The surface covered by this nanobody spans two helical stretches and the neighbouring loops of HPr, a bacterial phosphocarrier protein. Every structure and binding outcome described here was computed rather than measured.

Target sequence: MPQTSLNLVNPLGLHARAASKFVNLAKTFESDVQLGKGDTDADGKSIMSVMLLAAPVGSEVRLSVTGPDEDEAFAALKDLIEQGFGELD

Starting binder: DVQLVESGGGLVQPGGSLRLSCVASGFKFEYYVMGWVRQAPGKGLEWVSDIVDEDHIFYADSVKGRFAISRDNAKNTLYLQMNRLKPEDTAVYYCARHSIPAVGGIIPPGTIAGQGTQVTVSS

Predicted structure:
Amino acid sequence: MPQTSLNLVNPLGLHARAASKFVNLAKTFESDVQLGKGDTDADGKSIMSVMLLAAPVGSEVRLSVTGPDEDEAFAALKDLIEQGFGELD
Amino acid sequence: DVQLVESGGGLVQPGGSLRLSCVASGFKFEYYVMGWVRQAPGKGLEWVSDIVDEDHIFYADSVKGRFAISRDNAKNTLYLQMNRLKPEDTAVYYCARHSIPAVGGIIPPGTIAGQGTQVTVSS
């Protein structure tokens, strides 16, 4: 079960477009995806749960992935977060 | 400055259709949840529909199957296709920009709405 903590680096944080990119990528994998902030964990395949984290730039989020393709899914989702969801200038 | 300009309202018979448009300016349109809320005479605001993107669209139960929300990010424009209109759909319809979805009827703090467009469904 790969897991890590990451800080959001894009200016708007986990807003609509960023959340959509995360959820759409997560849905391409069979593994379960969890994205957490503070005491709250979200189903990473649920756009509503992810957006309700309301994580601003600089927030620490926890990524964990469990399932048949967990290594591939973890790597892809971690990279998406580190690249700021394609919103870095 | 943020602007949302609605159009397409009017008077229509029950069973008819209307298409609402909302042109947005002053912000990165594709970065936000967009949606429609409405206010019937003498009532509070009612959430109608939200769109994040083509894969994440939400409707109130009262309009599901009759209304279709869409957005064109290249034109900064939000649409609401309203079919099989009922007298109960009579309201001022507001285009809204949300920071998080309004699904469940709770309008988020910081929501920005336009001036509204009147829809009247009457024989």

Residues are numbered sequentially along each chain, not by an antibody scheme. Mutations are always in the binder, and the residues they touch are HPr's.

The first trial combined Glu30→Tyr, Phe58→Met and Val103→Gly. Glu30, in the first binding loop (CDR1), had rested against HPr's Arg17, and the other two against its Met48. Together, the mutations were predicted to impair binding. No reliable pose emerged, so lost packing around Met48 was only a possible cause.

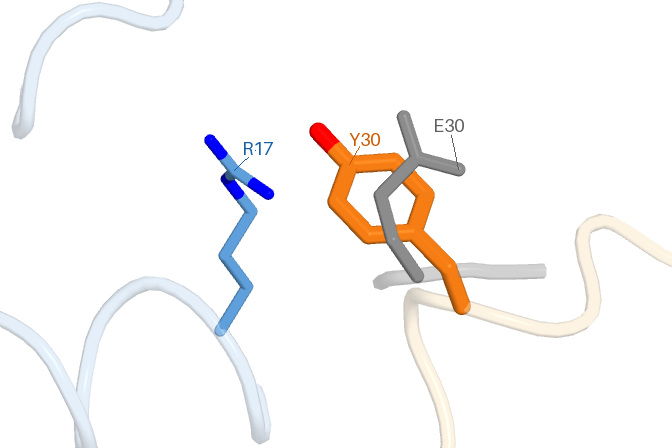
Glu30→Tyr beside HPr's Arg17, with the old side chain gray, the new one orange and target residues blue. The close-ups each come from a single predicted structure, whose polar contacts are dashed; some don't hold up in repeat predictions, and the text doesn't count them.

Val33→Ala, Ile100→Met and Pro101→Met replaced three residues lying against HPr's Met51, the proline also reaching Met48. Against the working design, still the starting sequence, the prediction was a tie. Met101 kept the Met51 contact, Ala33 and Met100 only grazed HPr, and binder His56 lost its hydrogen bond to HPr's Lys27. The contacts did not explain why these losses were tolerated.

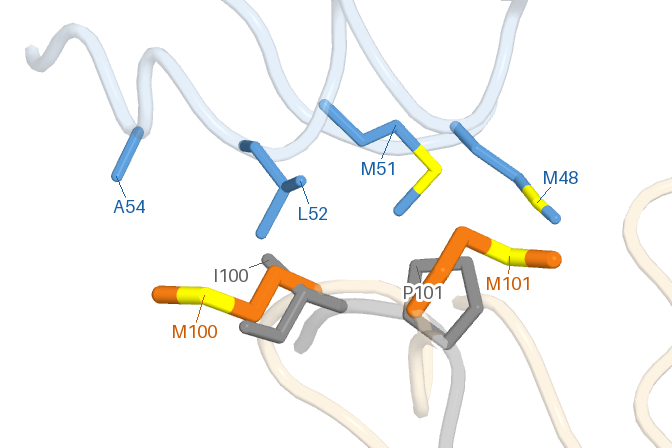
Pro101→Met and Ile100→Met near HPr's Met48, Met51 and Leu52.

Next came Tyr31→Arg, His56→Tyr and Pro101→Ile. Tyr31 had touched HPr's Leu12, His15, Arg17 and Glu87; His56, in CDR2, had met Lys27 and Ile47; and Pro101 had lain on both methionines. The modelled complex was about as tight as before. Arg31 gave up some packing but formed a salt bridge with HPr's Asp89, Tyr56 added contacts with Ser20 and Asn24, and Ile101 kept proline's partners. Gains and losses may have cancelled, and nothing was retained.

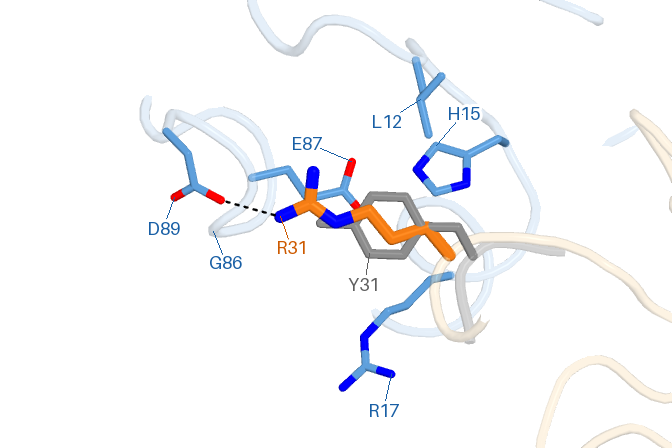
Tyr31→Arg among HPr's Leu12, His15, Arg17, Glu87 and Asp89.

The fourth trial paired His56→Tyr with Val52→Ile, whose valine had touched only HPr's Ala16. In this binder, the pair improved predicted binding and entered the working design. Ile52 extended to HPr's Ile47 and Met51. Tyr56 lay against Ser20, Asn24 and Ile47 and hydrogen-bonded to Asn24 and Lys27, while binder Asp55 also bonded to Asn24. The larger side chains probably fitted the helical face more fully, though neither was tested alone.

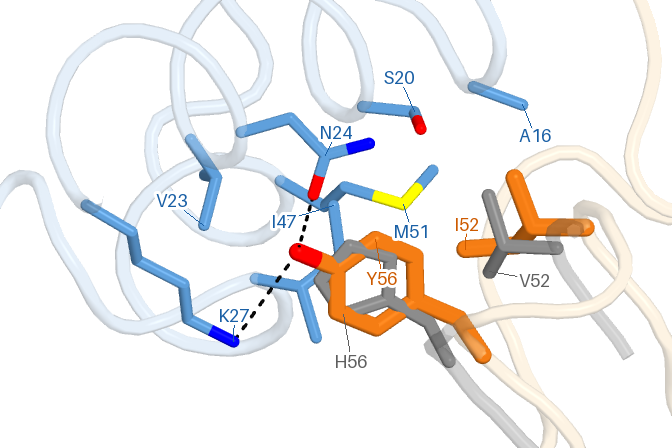
His56→Tyr and Val52→Ile with HPr's Ala16, Asn24, Lys27, Ile47 and Met51.

In CDR3, Ile100→Phe and Pro101→Asn changed residues that had covered HPr's Met51 and, for proline, Met48. The computed comparison favored the working design. Phe100 met HPr's His15 instead, and Asn101 met Ala54. Giving up nonpolar contact with the methionines was a plausible cost.

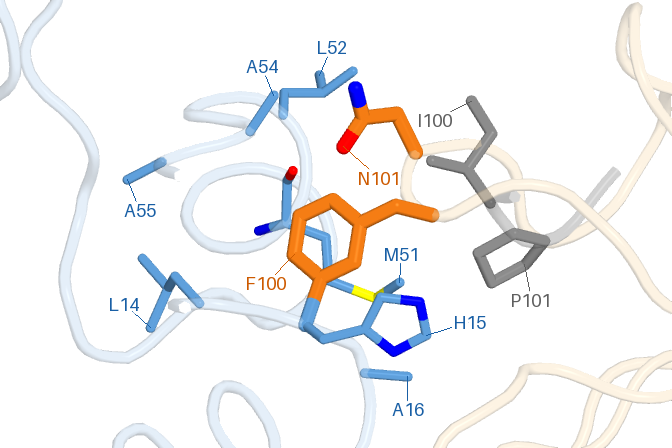
Pro101→Asn and Ile100→Phe near HPr's His15, Met51 and Ala54, with the old binder laid onto the new pose.

Glu30→Asp, Val33→Leu and Ser99→Trp replaced residues that by now only brushed HPr: Glu30 at Arg17, Val33 at Ala16 and Met51, and Ser99 at Met51. The complex was predicted to be tighter, and all three were kept. Asp30 formed a salt bridge with Arg17, and Trp99 lay against HPr's His15 and made a backbone hydrogen bond to it. Leu33 touched only lightly, and binder Ile100 eased off Met51. A better-placed charge and a broad ring may have secured this edge of the site.

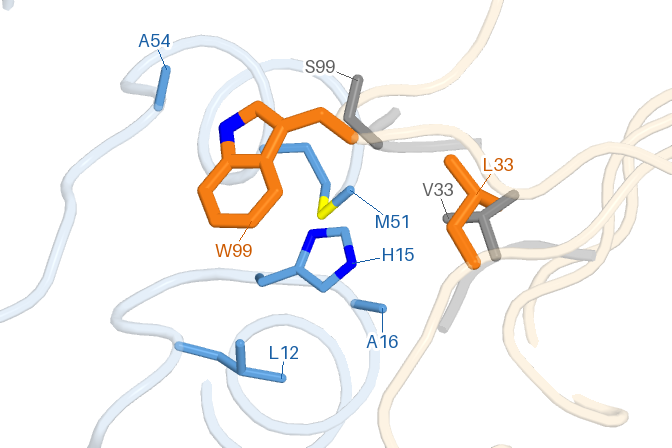
Ser99→Trp and Val33→Leu near HPr's Leu12, His15, Ala16 and Met51.

The seventh trial made Ile100→Leu, Ala102→Gly, Val103→Pro and Ile106→Gly in CDR3. Ile100 had grazed HPr's Met51 and Leu52, Val103 had touched Met48, and the others had no consistent partner. The set improved modelled binding and was carried forward. Leu100 settled against Leu52, although Pro103 made no lasting contact. Binder Leu33 gained a backbone hydrogen bond to HPr's His15, and Trp99 reached HPr's Leu12, suggesting that the altered loop let the binder seat differently.

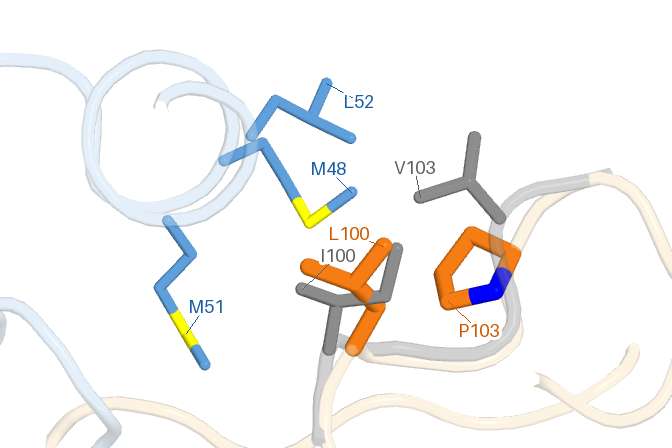
Ile100→Leu and Val103→Pro beside HPr's Met48, Met51 and Leu52.

Asp55→Glu, Leu100→Gly, Ile107→Gln and Pro109→Ile followed. Asp55 had bonded to HPr's Asn24 and Leu100 had covered Leu52, while the other two lacked stable contacts. The predicted advantage lay heavily with the working design. Glu55 kept its bond, but Gly100 merely skimmed HPr's Met51, and the binder's Asp30 salt bridge and Leu33 backbone bond disappeared. Removing leucine's side chain probably contributed, though the loop mutations could also have acted indirectly.

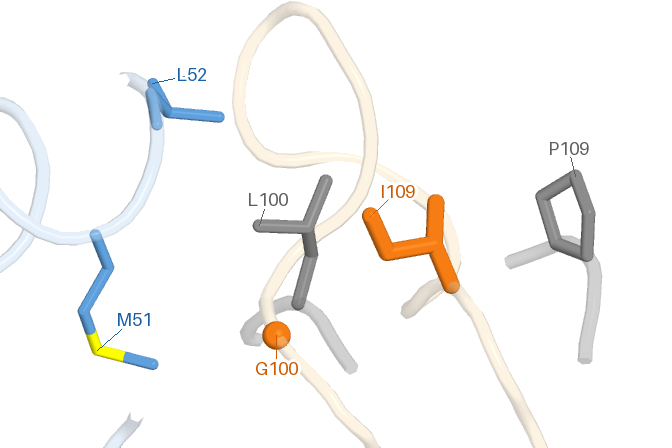
Leu100→Gly and Pro109→Ile with HPr's Met51 and Leu52.

Lys28→Arg and Tyr56→Trp altered a lysine just within reach of HPr's Asp89 and the tyrosine bonded to Asn24 and Lys27. The complex was expected to be looser. Arg28 made a salt bridge with Asp89, and Trp56 bonded to Ser20 and Asn24 but no longer to Lys27. The binder's Leu33 backbone bond was lost, as was Trp99's contact with HPr's Leu12. New local contacts may thus have come at the expense of the wider fit.

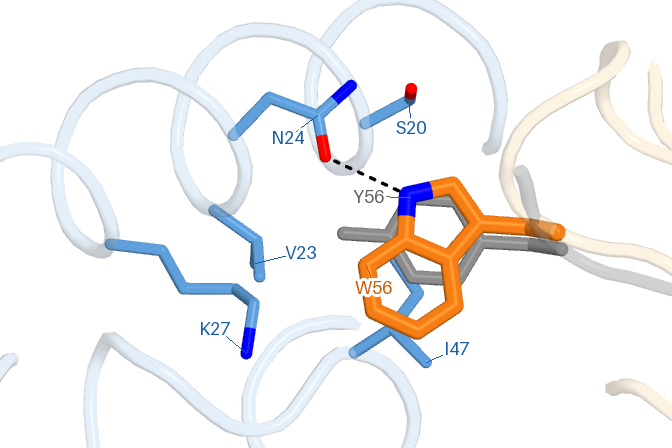
Tyr56→Trp among HPr's Ser20, Val23, Asn24, Lys27 and Ile47.

The tenth trial combined Asp30→Leu, Leu33→Val, Tyr56→Phe and Phe58→Asn. The first three positions had made polar links to HPr's Arg17, His15, Asn24 and Lys27, and Phe58 had covered Ile47 and Met48. These mutations sharply impaired predicted binding. All those links vanished, although binder Tyr31 picked up a backbone bond to His15, and Asn58 found no regular partner. Leu30 and Phe56 still touched HPr, but packing probably could not substitute for a charge and a hydroxyl.

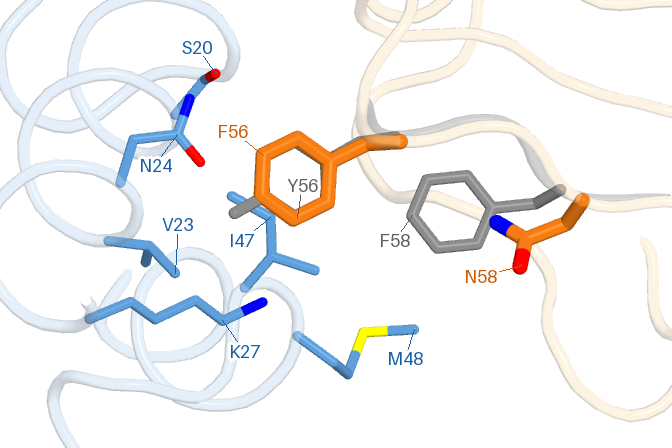
Tyr56→Phe and Phe58→Asn near HPr's Asn24, Lys27, Ile47 and Met48.

Tyr56→His, Trp99→Ser and Leu100→Val shrank the residues facing HPr's Asn24 and Lys27, Leu12 and His15, and Leu52, respectively. In computed binding, the working design led by a wide margin. Val100 still reached Leu52, but His56 touched only Ser20 and Ile47, and Ser99 lost tryptophan's contacts. The binder's Asp30 salt bridge also broke, suggesting that the large side chains had supported interactions beyond their own.

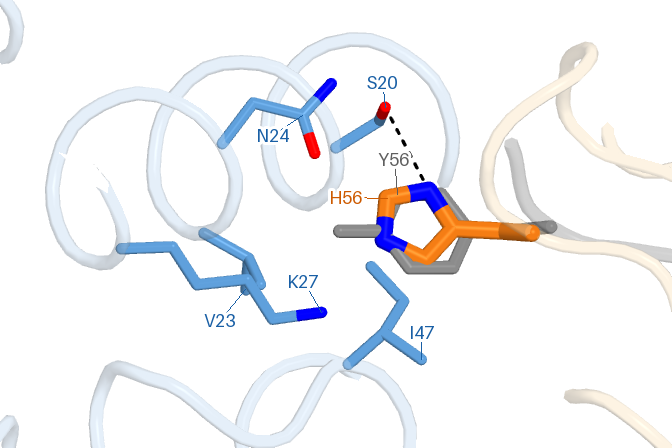
Tyr56→His beside HPr's Ser20, Asn24, Lys27 and Ile47.

Tyr31→Arg and Tyr32→Val replaced two CDR1 rings resting on HPr's Leu12, the first also touching Arg17 and Glu87 and the second His15. The complex was predicted to be far looser. The binder could not be placed with confidence, leaving the cause uncertain. Arg31 had been tolerated in an earlier combination, so losing both rings, or the changed surroundings, may have mattered.

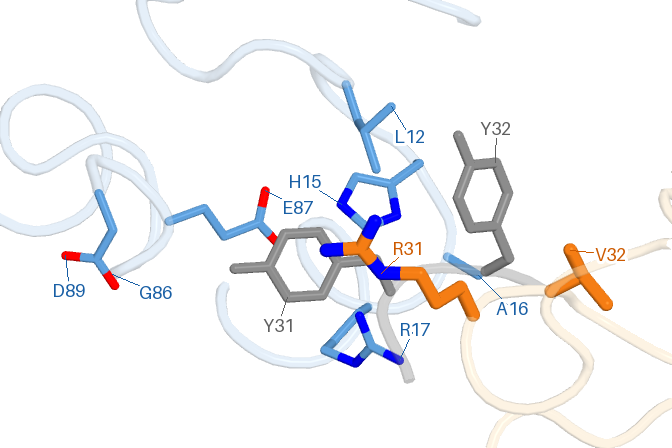
Tyr31→Arg and Tyr32→Val with HPr's Leu12, His15, Arg17 and Glu87.

Asp30→Tyr and Leu33→Tyr changed the salt-bridge partner of HPr's Arg17 and a backbone-bond partner of its His15. Once introduced, they greatly weakened modelled binding. Tyr30 lay against Arg17 without pairing its charge, and Tyr33 met Ala16 and Met51. Binder Trp99 lost its backbone bond, and Leu100 moved from HPr's Leu52 to Ala54. The added bulk may have displaced the binder.

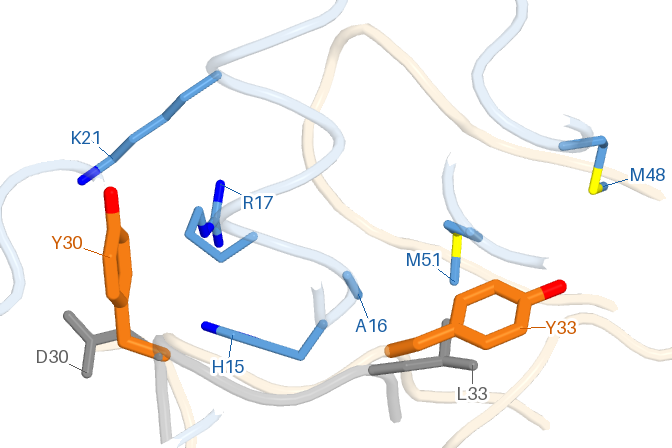
Leu33→Tyr and Asp30→Tyr near HPr's His15, Ala16, Arg17 and Met51.

The fourteenth trial made Asp30→Asn, Leu33→Gln, Ile52→Leu and Tyr56→Glu. Ile52 had nestled among HPr's Ala16, Ile47 and Met51, while the others had bonded to Arg17, His15, Asn24 and Lys27. The prediction strongly favored the working design. Without a trustworthy pose, the missing charge at position 30 and ring at position 56 remained only suspects.

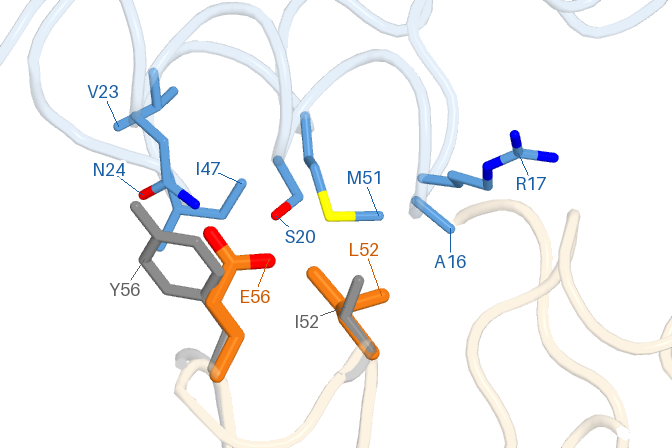
Tyr56→Glu and Ile52→Leu near HPr's Ala16, Asn24, Ile47 and Met51, with the variant laid onto the earlier design's pose.

Leu33→Asn, Asp53→Thr, Phe58→Tyr and Leu100→Met came next. The first two residues had hydrogen-bonded to HPr's His15 and Ser20, and the others had covered Ile47, Met48 and Leu52. The complex was expected to be much looser. Its pose was again unreliable, so contacts could not identify the cause.

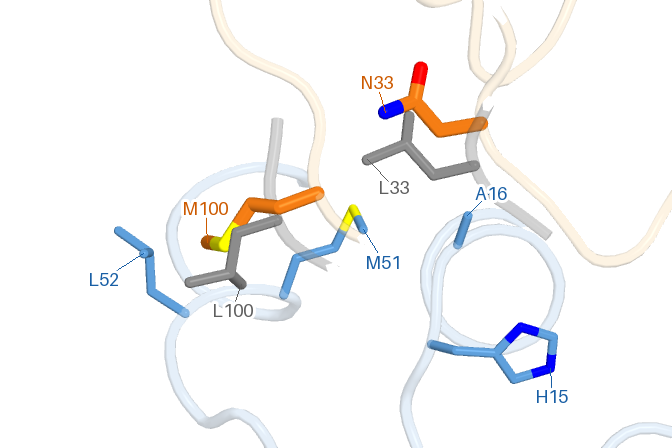
Leu100→Met and Leu33→Asn with HPr's His15, Ala16, Met51 and Leu52.

Tyr56→His and Leu100→Val revisited the partners of HPr's Asn24, Lys27 and Leu52, this time with binder Trp99 in place. The pair severely impaired predicted binding. His56 bonded to Ser20 rather than Asn24 and Lys27, and Val100 only brushed Met51 and Leu52. Binder Leu33, Ile52 and Trp99 each lost a contact. Keeping the tryptophan apparently could not make up for these two shorter side chains.

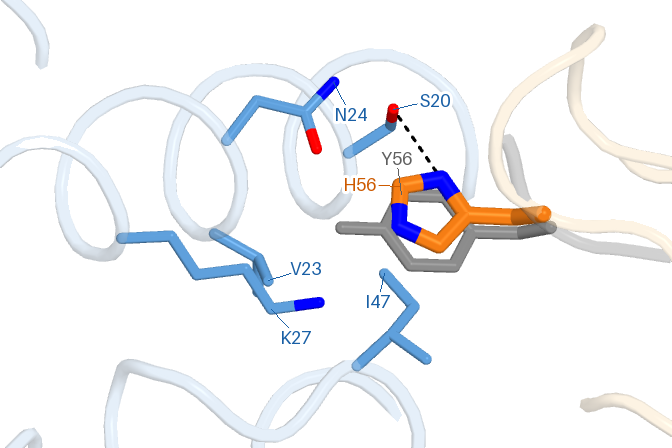
Tyr56→His facing HPr's Ser20, Val23, Asn24, Lys27 and Ile47.

The best design overall came from the seventh trial, carrying Glu30→Asp, Val33→Leu, Val52→Ile, His56→Tyr, Ser99→Trp, Ile100→Leu, Ala102→Gly, Val103→Pro and Ile106→Gly. It was predicted to bind far better than the start, with moderate confidence in its interface.

Final binder: DVQLVESGGGLVQPGGSLRLSCVASGFKFDYYLMGWVRQAPGKGLEWVSDIIDEDYIFYADSVKGRFAISRDNAKNTLYLQMNRLKPEDTAVYYCARHWLPGPGGGIPPGTIAGQGTQVTVSS

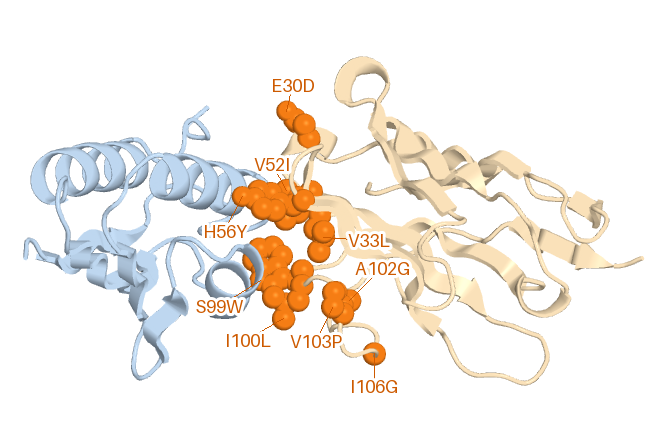
The final complex, with HPr pale blue, the binder pale orange and side chains that differ from the start as orange spheres.

Around HPr's Leu12, His15 and Arg17, the predictions favored aromatic rings at binder positions 31, 32 and 99, a short acid at 30 and leucine at 33. Along HPr's Ser20, Asn24 and Lys27, they favored hydrogen-bonding partners: aspartates at binder positions 53 and 55, and at 56 a tyrosine, which offers both ring and hydroxyl. HPr's nonpolar Ile47, Met48, Met51 and Leu52 were best matched by binder Ile52, Phe58, Leu100 and Pro101.

Because mutations came in groups, these preferences remained inferences. Relative to the best design, the predictions disfavored combinations that neutralized position 30, stripped away interface rings, replaced Tyr56 or shortened Leu100, even when new contacts appeared elsewhere.